# A minibinder against a Peptoniphilus geranyltranstransferase family protein

The target was a geranyltranstransferase family protein from Peptoniphilus.

Target sequence: MNRFDTRLKEYYNSIQLAAEELRESMVYSLFTGGKRIRPRIFYTVLEDLHYKGEADFYFAAAMESIHTYSLIHDDLPAMDDDDMRRGQPTNHKKFNEALAILAGDGLLSQAGELAAQGAMLEPKGGILAMTYLFKAAGTTGMVDGQTLDIREGASSGDEVIYSKKTGALLGGCFAMAGALSGKDSSFCDKLYRVGETLGISYQFQDDYLDLVEDGKDGEQAFFTDKAERYTSECLGLLKELGEFPETEALILKILKRDR

Starting binder sequence: SDYDWEEDGGLNGAVAEHVETLLNQALENGTPAEQEAAAAVLAFIQSIPLKDFTDDHIDTVLAMLKDKGLKKIKAGAKDDARDI

The two are predicted to dock like this:
Amino acid sequence: MNRFDTRLKEYYNSIQLAAEELRESMVYSLFTGGKRIRPRIFYTVLEDLHYKGEADFYFAAAMESIHTYSLIHDDLPAMDDDDMRRGQPTNHKKFNEALAILAGDGLLSQAGELAAQGAMLEPKGGILAMTYLFKAAGTTGMVDGQTLDIREGASSGDEVIYSKKTGALLGGCFAMAGALSGKDSSFCDKLYRVGETLGISYQFQDDYLDLVEDGKDGEQAFFTDKAERYTSECLGLLKELGEFPETEALILKILKRDR
Amino acid sequence: SDYDWEEDGGLNGAVAEHVETLLNQALENGTPAEQEAAAAVLAFIQSIPLKDFTDDHIDTVLAMLKDKGLKKIKAGAKDDARDI
Repeated sequence: MNRFDTRLKEYYNSIQLAAEELRESMVYSLFTGGKRIRPRIFYTVLEDLHYKGEADFYFAAAMESIHTYSLIHDDLPAMDDDDMRRGQPTNHKKFNEALAILAGDGLLSQAGELAAQGAMLEPKGGILAMTYLFKAAGTTGMVDGQTLDIREGASSGDEVIYSKKTGALLGGCFAMAGALSGKDSSFCDKLYRVGETLGISYQFQDDYLDLVEDGKDGEQAFFTDKAERYTSECLGLLKELGEFPETEALILKILKRDR
Repeated sequence: SDYDWEEDGGLNGAVAEHVETLLNQALENGTPAEQEAAAAVLAFIQSIPLKDFTDDHIDTVLAMLKDKGLKKIKAGAKDDARDI
């Protein structure tokens, strides 16, 4: 278990609460696989910006808590109605629907507490980082994108859905790192666009892989062309912002996929 | 920093670690054939330090899961690898 995962587990296990099943449900979904893409991006951007403060864990944990709540809620019968994720039962199948709703609520609320703790440790950039976090996660970001996605008529190839449903949290990871490192909002908005275009490119590549697996050849060029365009914008914007060698390497690793 | 990702093998190490979890469940709860298959794949994964896991190693693991009939574990591994 890496150091972030160890500290994340210690944090949630230390919470004083009466209903232990709430802790059990939150921790189950926090630790049931996943690559920690959002924490990895956030820490890698901070590394390239030479961040030396102590707020990094709190914002990384806040973002990962938000990401996890979104998965719990998205899997619910009223949403995507999924019984399995990453080869494991979804939260509501492991526990029940009521506890899954409450665990998602708990993770979202805890993310607010985590972000506030981080902001107290980094007062110059912490409030701006909180702003990017909840803008990315909230009404104009991920939640807006998920609302569009559940409407009848939503389909693969929808750049607005990709931008909000996936791109917003990734954009938030980049922008929070800029904010904590003392960058102004103009710089952080460009960092947000780097992460947003990363997410859009990733989703076009994901749809391409689905077409290949399903043997559907007729639209493959559209998806690869879009993915390449957004990858080029992502890397181009990052280069405009300065020297980000570790971040560039991570972006390429995320986007170089054949499975 | 307390957040050195290189020791966990990065993205590939995270996928490999999750596949180990699924294989250990099959070792505990599977049929004798599933247990034998899971043990073989687990032995391959454990022969490679997580920090040294490459894309080729992940491809080998997926091929072994397919060849040995561990379809649910392969599906879970692919789902984890594709998650963002």

All structures and binding effects described here were predicted by computation, and none was measured.

## Helix 2 and the C-terminus

The starting binder served as the template, the best design so far, against which each candidate was compared. The first mutation, p.Ile45Val, shortened a helix 2 residue that had no stable contact with the target. It was predicted to be neutral, probably because valine made none either, and was not kept.

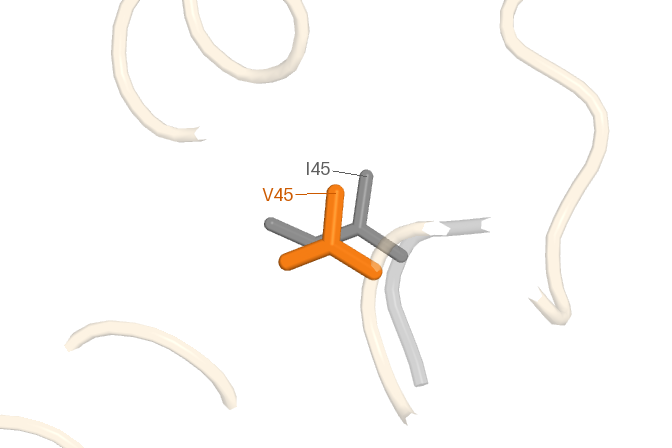
The p.Ile45Val site, with the old side chain gray and the new one orange; target residues, blue in close-ups, were too distant to draw. Only one of the repeated predictions is pictured each time, with dashes for its possible hydrogen bonds; the text goes by what most predictions agree on, which may be fewer bonds.

The binder's C-terminal Ile84 lay against target Ile37, Leu170 and Tyr202, its backbone hydrogen-bonded to Arg38. With p.Ile84Leu, predicted binding was about the same, and the template stood. Leucine preserved these contacts, suggesting that either aliphatic shape fitted this largely hydrophobic site.

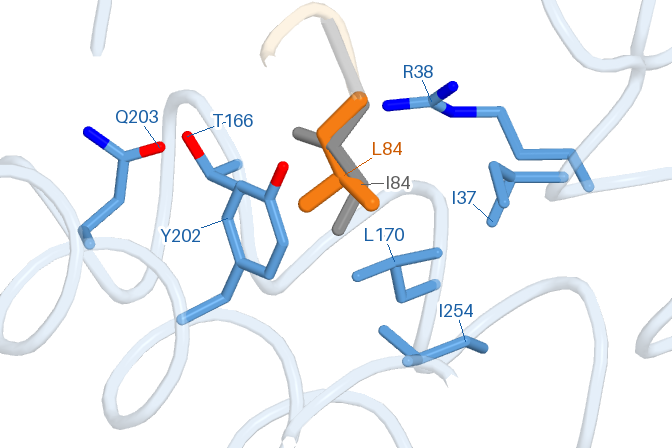
Mutation p.Ile84Leu among target Ile37, Arg38, Leu170 and Tyr202.

## Helices 1 and 4

In helix 1, p.His18Arg replaced a histidine that touched target Gly33 and Arg86 and hydrogen-bonded to the Arg86 backbone. The candidate was a far poorer predicted binder and could not be placed reliably. A long, positive side chain may have been unwelcome beside the target's arginines.

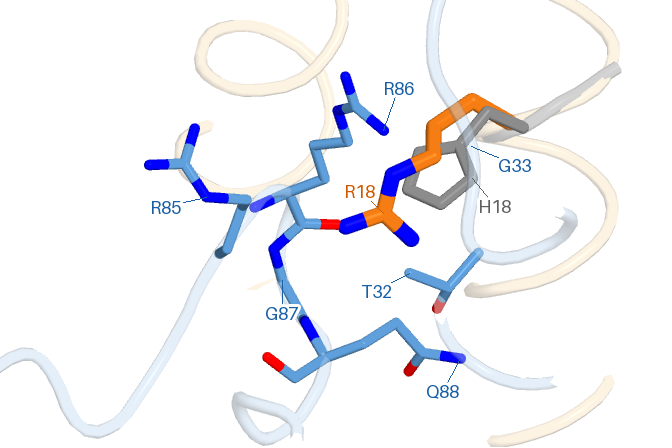
Mutation p.His18Arg, overlaid on the template's pose, near target Gly33, Arg85 and Arg86.

Binder Leu11, in the same helix, rested against target Ile37, Lys253 and Ile254. The mutation p.Leu11Glu was predicted to be strongly deleterious. No dependable binding arrangement emerged, plausibly because burying a carboxylate against nonpolar groups costs it its hydration.

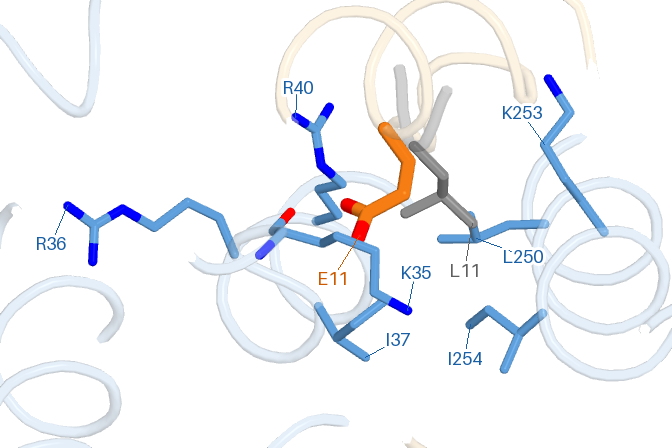
Mutation p.Leu11Glu, overlaid on the template's pose, near target Ile37, Lys253 and Ile254.

In helix 4, p.Gly76Tyr added a ring where glycine only grazed target Arg86 and Gly87. The modelled interface deteriorated. Tyrosine packed against both residues and backbone hydrogen bonds formed elsewhere, but binder Asp2, His18 and Leu22 lost their packing with target Arg3, Gly33 and Gln88, respectively. The added bulk may have shifted the binder.

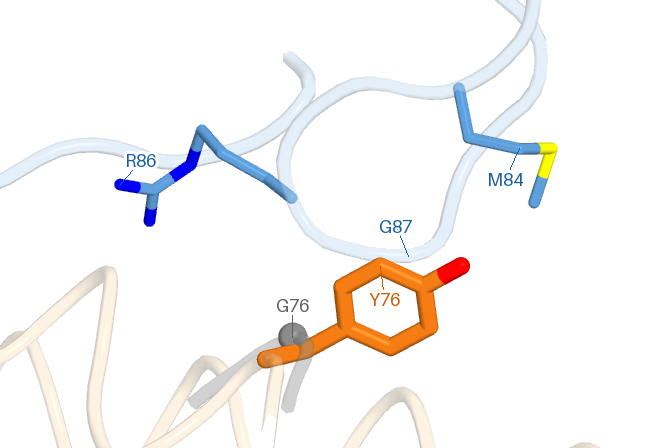
Mutation p.Gly76Tyr beside target Met84, Arg86 and Gly87.

The mutation p.Leu22Phe enlarged a helix 1 side chain that lay on target Gly87 and Gln88. By the model, this candidate was much less likely to bind. Its placement was uncertain, so a need for leucine's particular shape against this loop could only be inferred.

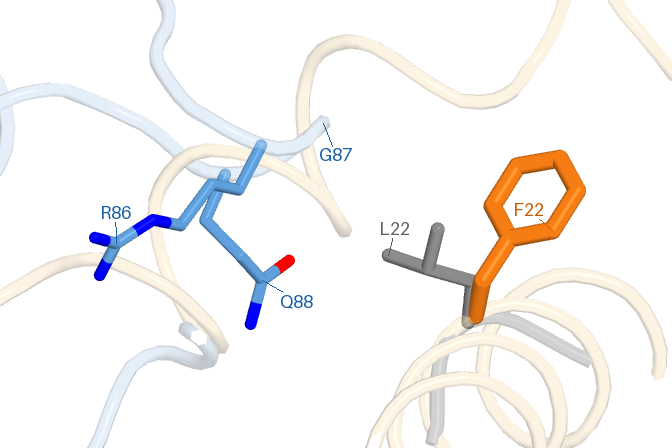
Mutation p.Leu22Phe, overlaid on the template's pose, near target Arg86, Gly87 and Gln88.

Also in helix 1, p.Glu17Lys reversed a charge that just brushed target Met1. The predicted effect was neutral, and the template was retained. Lysine remained equally peripheral, which probably explained the tolerance. Elsewhere, binder Asp55 gained packing against target Arg259 while binder Arg82 lost it.

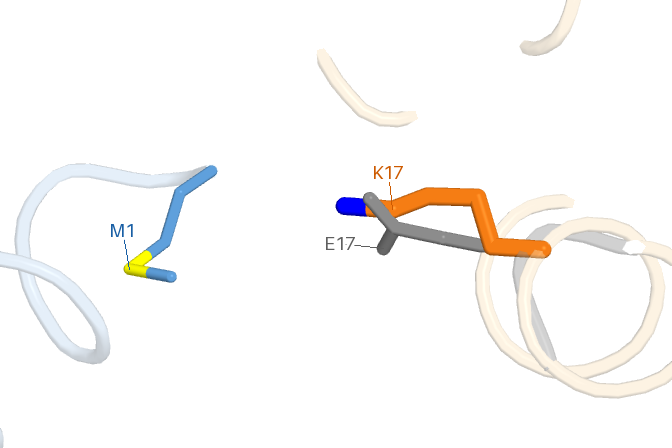
Mutation p.Glu17Lys near target Met1.

## The chain ends and the target's glycine-containing loops

Asp2, in the binder's N-terminal loop, leaned on target Arg3. The p.Asp2Trp mutation was expected neither to help nor to hurt, and was not adopted. A backbone hydrogen bond to that arginine replaced the packing, and the indole apparently found no surface to cover.

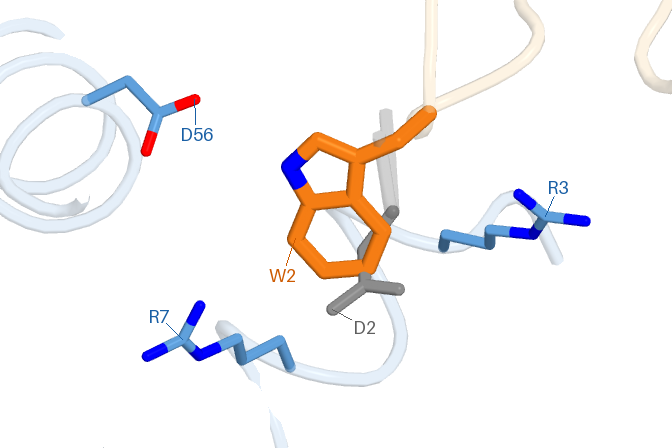
Mutation p.Asp2Trp near target Arg3, Arg7 and Asp56.

At the other end, p.Ile84Trp put an indole where isoleucine met target Ile37, Arg38, Leu170 and Tyr202. This gave a much poorer predicted binder, without a trustworthy pose. A site that had accepted leucine probably lacked room for tryptophan.

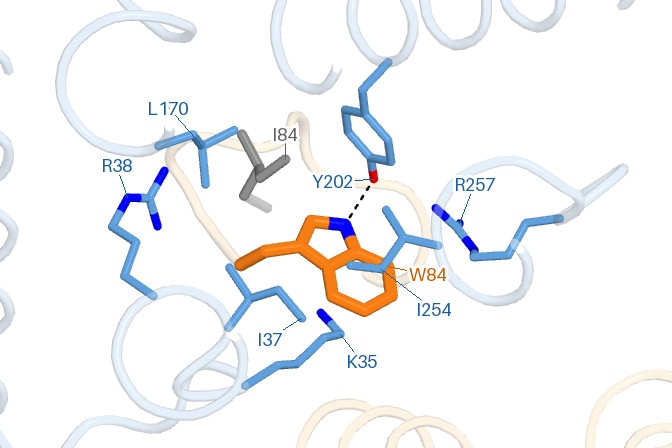
Mutation p.Ile84Trp among target Ile37, Arg38, Leu170 and Tyr202.

With p.Leu22Thr, the helix 1 leucine covering target Gly87 and Gln88 became smaller and more polar. The change was expected to hurt severely, and no reliable complex emerged. Like phenylalanine, threonine may have failed to reproduce leucine's fit, and it is also less suited to a helix.

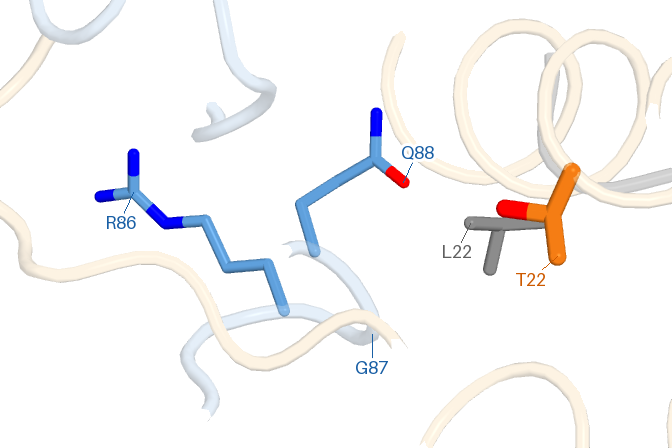
Mutation p.Leu22Thr, overlaid on the template's pose, near target Arg86, Gly87 and Gln88.

Binder Asp80, in helix 4, hydrogen-bonded to the target's Gly34 backbone and lay against Arg86, forming a salt bridge. The mutation p.Asp80Trp was predicted to be deleterious. Tryptophan touched target Gly33, Lys35 and Arg86, hydrogen-bonding to Gly33 and Lys35, and binder Asp55 paired with target Lys256. However, binder Ala14 and Val15 left target Lys35, and binder His18 left target Gly33, suggesting that the ring crowded helix 1.

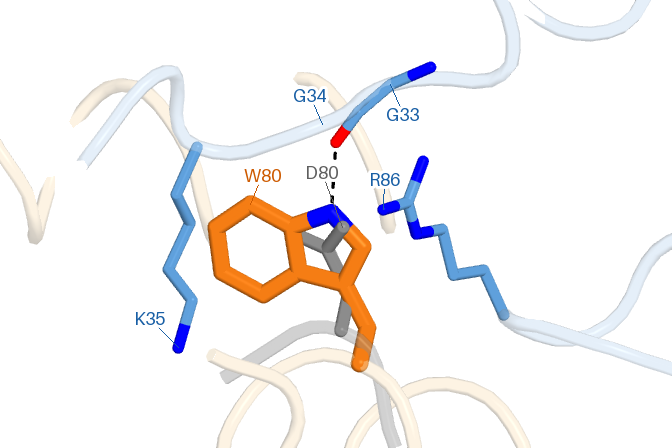
Mutation p.Asp80Trp beside target Gly33, Gly34, Lys35 and Arg86.

## The N-terminal loop

The mutation p.Asp4Trp altered a loop residue that scarcely reached target Arg3. The modelled interface improved, and this candidate became the template. Trp4 made a backbone-to-backbone hydrogen bond with target Arg3 and nestled against Arg3, Phe4, Arg7, Tyr43 and Phe57. An indole suits both aromatic and arginine neighbours, which probably outweighed the packing lost by binder Asp2 and Tyr3.

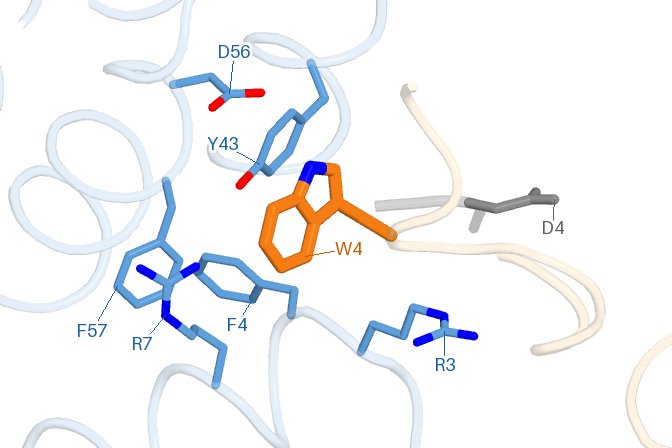
Mutation p.Asp4Trp among target Arg3, Phe4, Arg7, Tyr43 and Phe57.

Next, p.Trp4Arg exchanged the indole on that patch for a positive side chain. The candidate was less likely to bind, by the model. Arg4 held no lasting contact, perhaps because the target's arginines repelled it, and new hydrogen bonds from binder Tyr3 and Gly10 did not compensate.

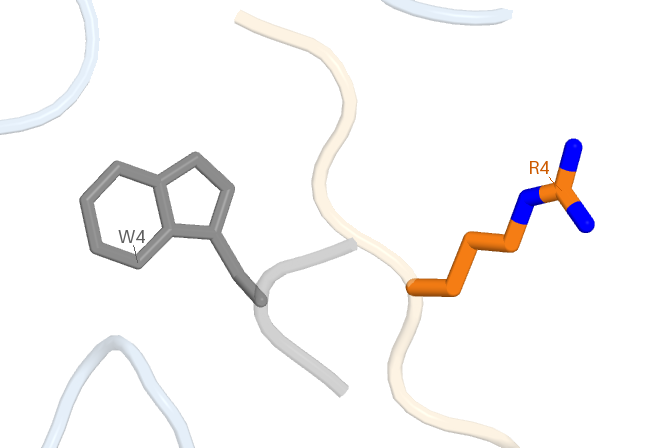
Mutation p.Trp4Arg, with the template overlaid on the new pose and no target residue near enough to draw.

The binder's neighbouring Trp5 touched target Asn2, Phe4, Arg36, Pro39, Arg40 and Tyr43. With p.Trp5Phe, the modelled interface deteriorated sharply. Phenylalanine kept the same partners, so local contacts did not explain the result. The smaller ring may have filled the site less well; farther away, binder Ile58 and Ile84 lost touch with target Arg259 and Leu170, respectively.

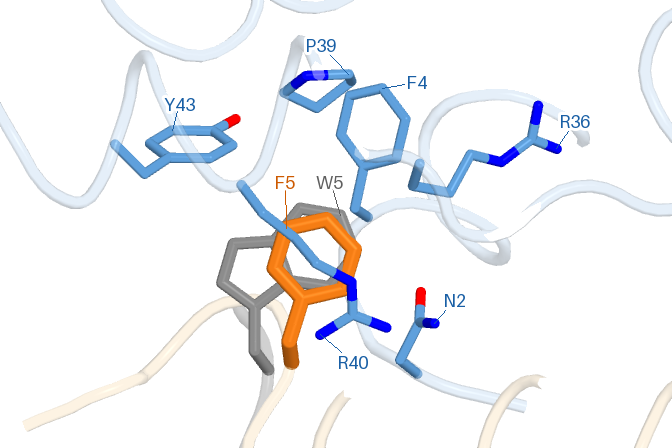
Mutation p.Trp5Phe among target Asn2, Phe4, Arg36, Pro39, Arg40 and Tyr43.

## The helices facing target Arg86 and Asp206

The mutation p.Asp80Ala removed the helix 4 carboxylate that engaged the target's Gly34 backbone and Arg86. It was predicted to be strongly beneficial and joined Trp4 in the template. Alanine kept only the packing against target Arg86. In helix 3, binder Asp55 and Asp56 gained contacts with target Arg259 as binder Ile58 lost its own. The contacts did not readily explain so large a gain. Possibly aspartate had cost more to desolvate than its bonds repaid, and alanine avoided that cost without tryptophan's bulk.

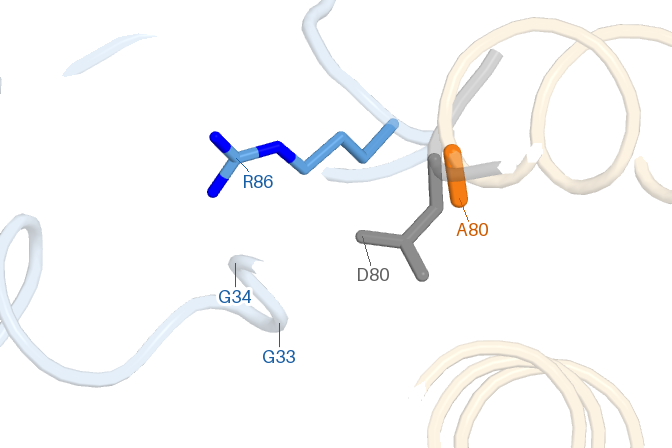
Mutation p.Asp80Ala beside target Gly33, Gly34 and Arg86.

Binder Arg82, also in helix 4, formed salt bridges with target Asp206 and Asp210, touched Leu209, and hydrogen-bonded to Tyr202 and the Asp206 backbone. The p.Arg82Pro candidate was a far poorer predicted binder. Proline retained only the backbone bond to target Tyr202, and binder Ala80 and Asp83 also lost contacts. Lost charge pairing and a distorted helix were both plausible causes.

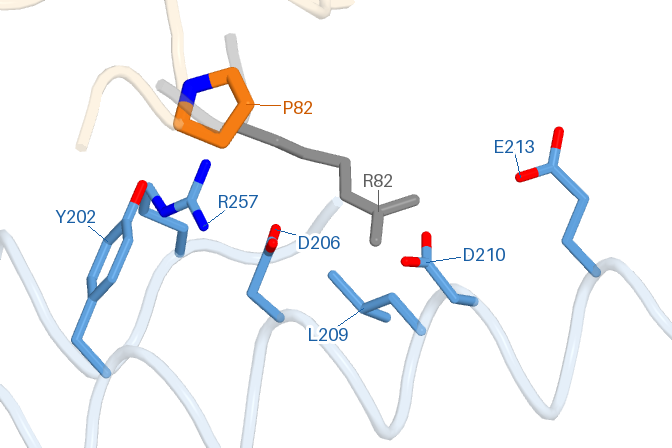
Mutation p.Arg82Pro near target Tyr202, Asp206, Leu209 and Asp210.

In helix 1, p.Leu22Gly removed the side chain resting on target Gly87 and Gln88. This was expected to hurt greatly, and the binder's position became uncertain. Glycine offers little packing and loosens helices; together with phenylalanine and threonine, it suggested a narrow preference for leucine's size and shape.

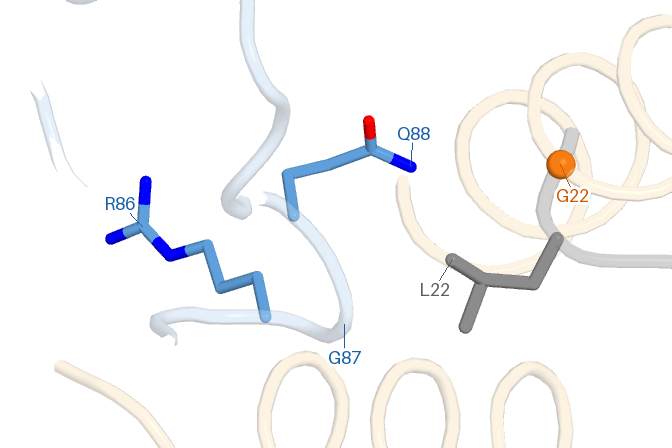
Mutation p.Leu22Gly near target Arg86, Gly87 and Gln88.

## The whole interface

The best design carried p.Asp4Trp/p.Asp80Ala. It was a far better predicted binder than the starting design, with a confidently modelled interface.

Final binder sequence: SDYWWEEDGGLNGAVAEHVETLLNQALENGTPAEQEAAAAVLAFIQSIPLKDFTDDHIDTVLAMLKDKGLKKIKAGAKDAARDI

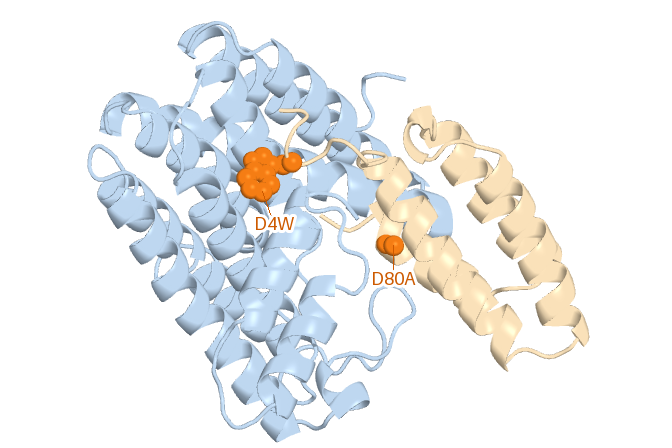
The final complex, with the target pale blue, the binder pale orange and the p.Asp4Trp/p.Asp80Ala side chains as orange spheres.

The predictions favored tryptophans at binder positions 4 and 5, against the surface around target Phe4 and Tyr43, and a small alanine at position 80 beside target Arg86. They also favored keeping Leu11, His18 and Leu22 along the binder's helix 1, arginine at position 82 opposite target Asp206 and Asp210, and isoleucine or leucine at position 84. Binder positions 2, 17 and 45 tolerated the mutations tried, without gain.

By the model, the changes to avoid in the binder were bulky rings at positions 76, 80 and 84, arginine at 4 or 18, a smaller ring at 5, glutamate at 11, proline at 82, and either enlarging or shrinking Leu22.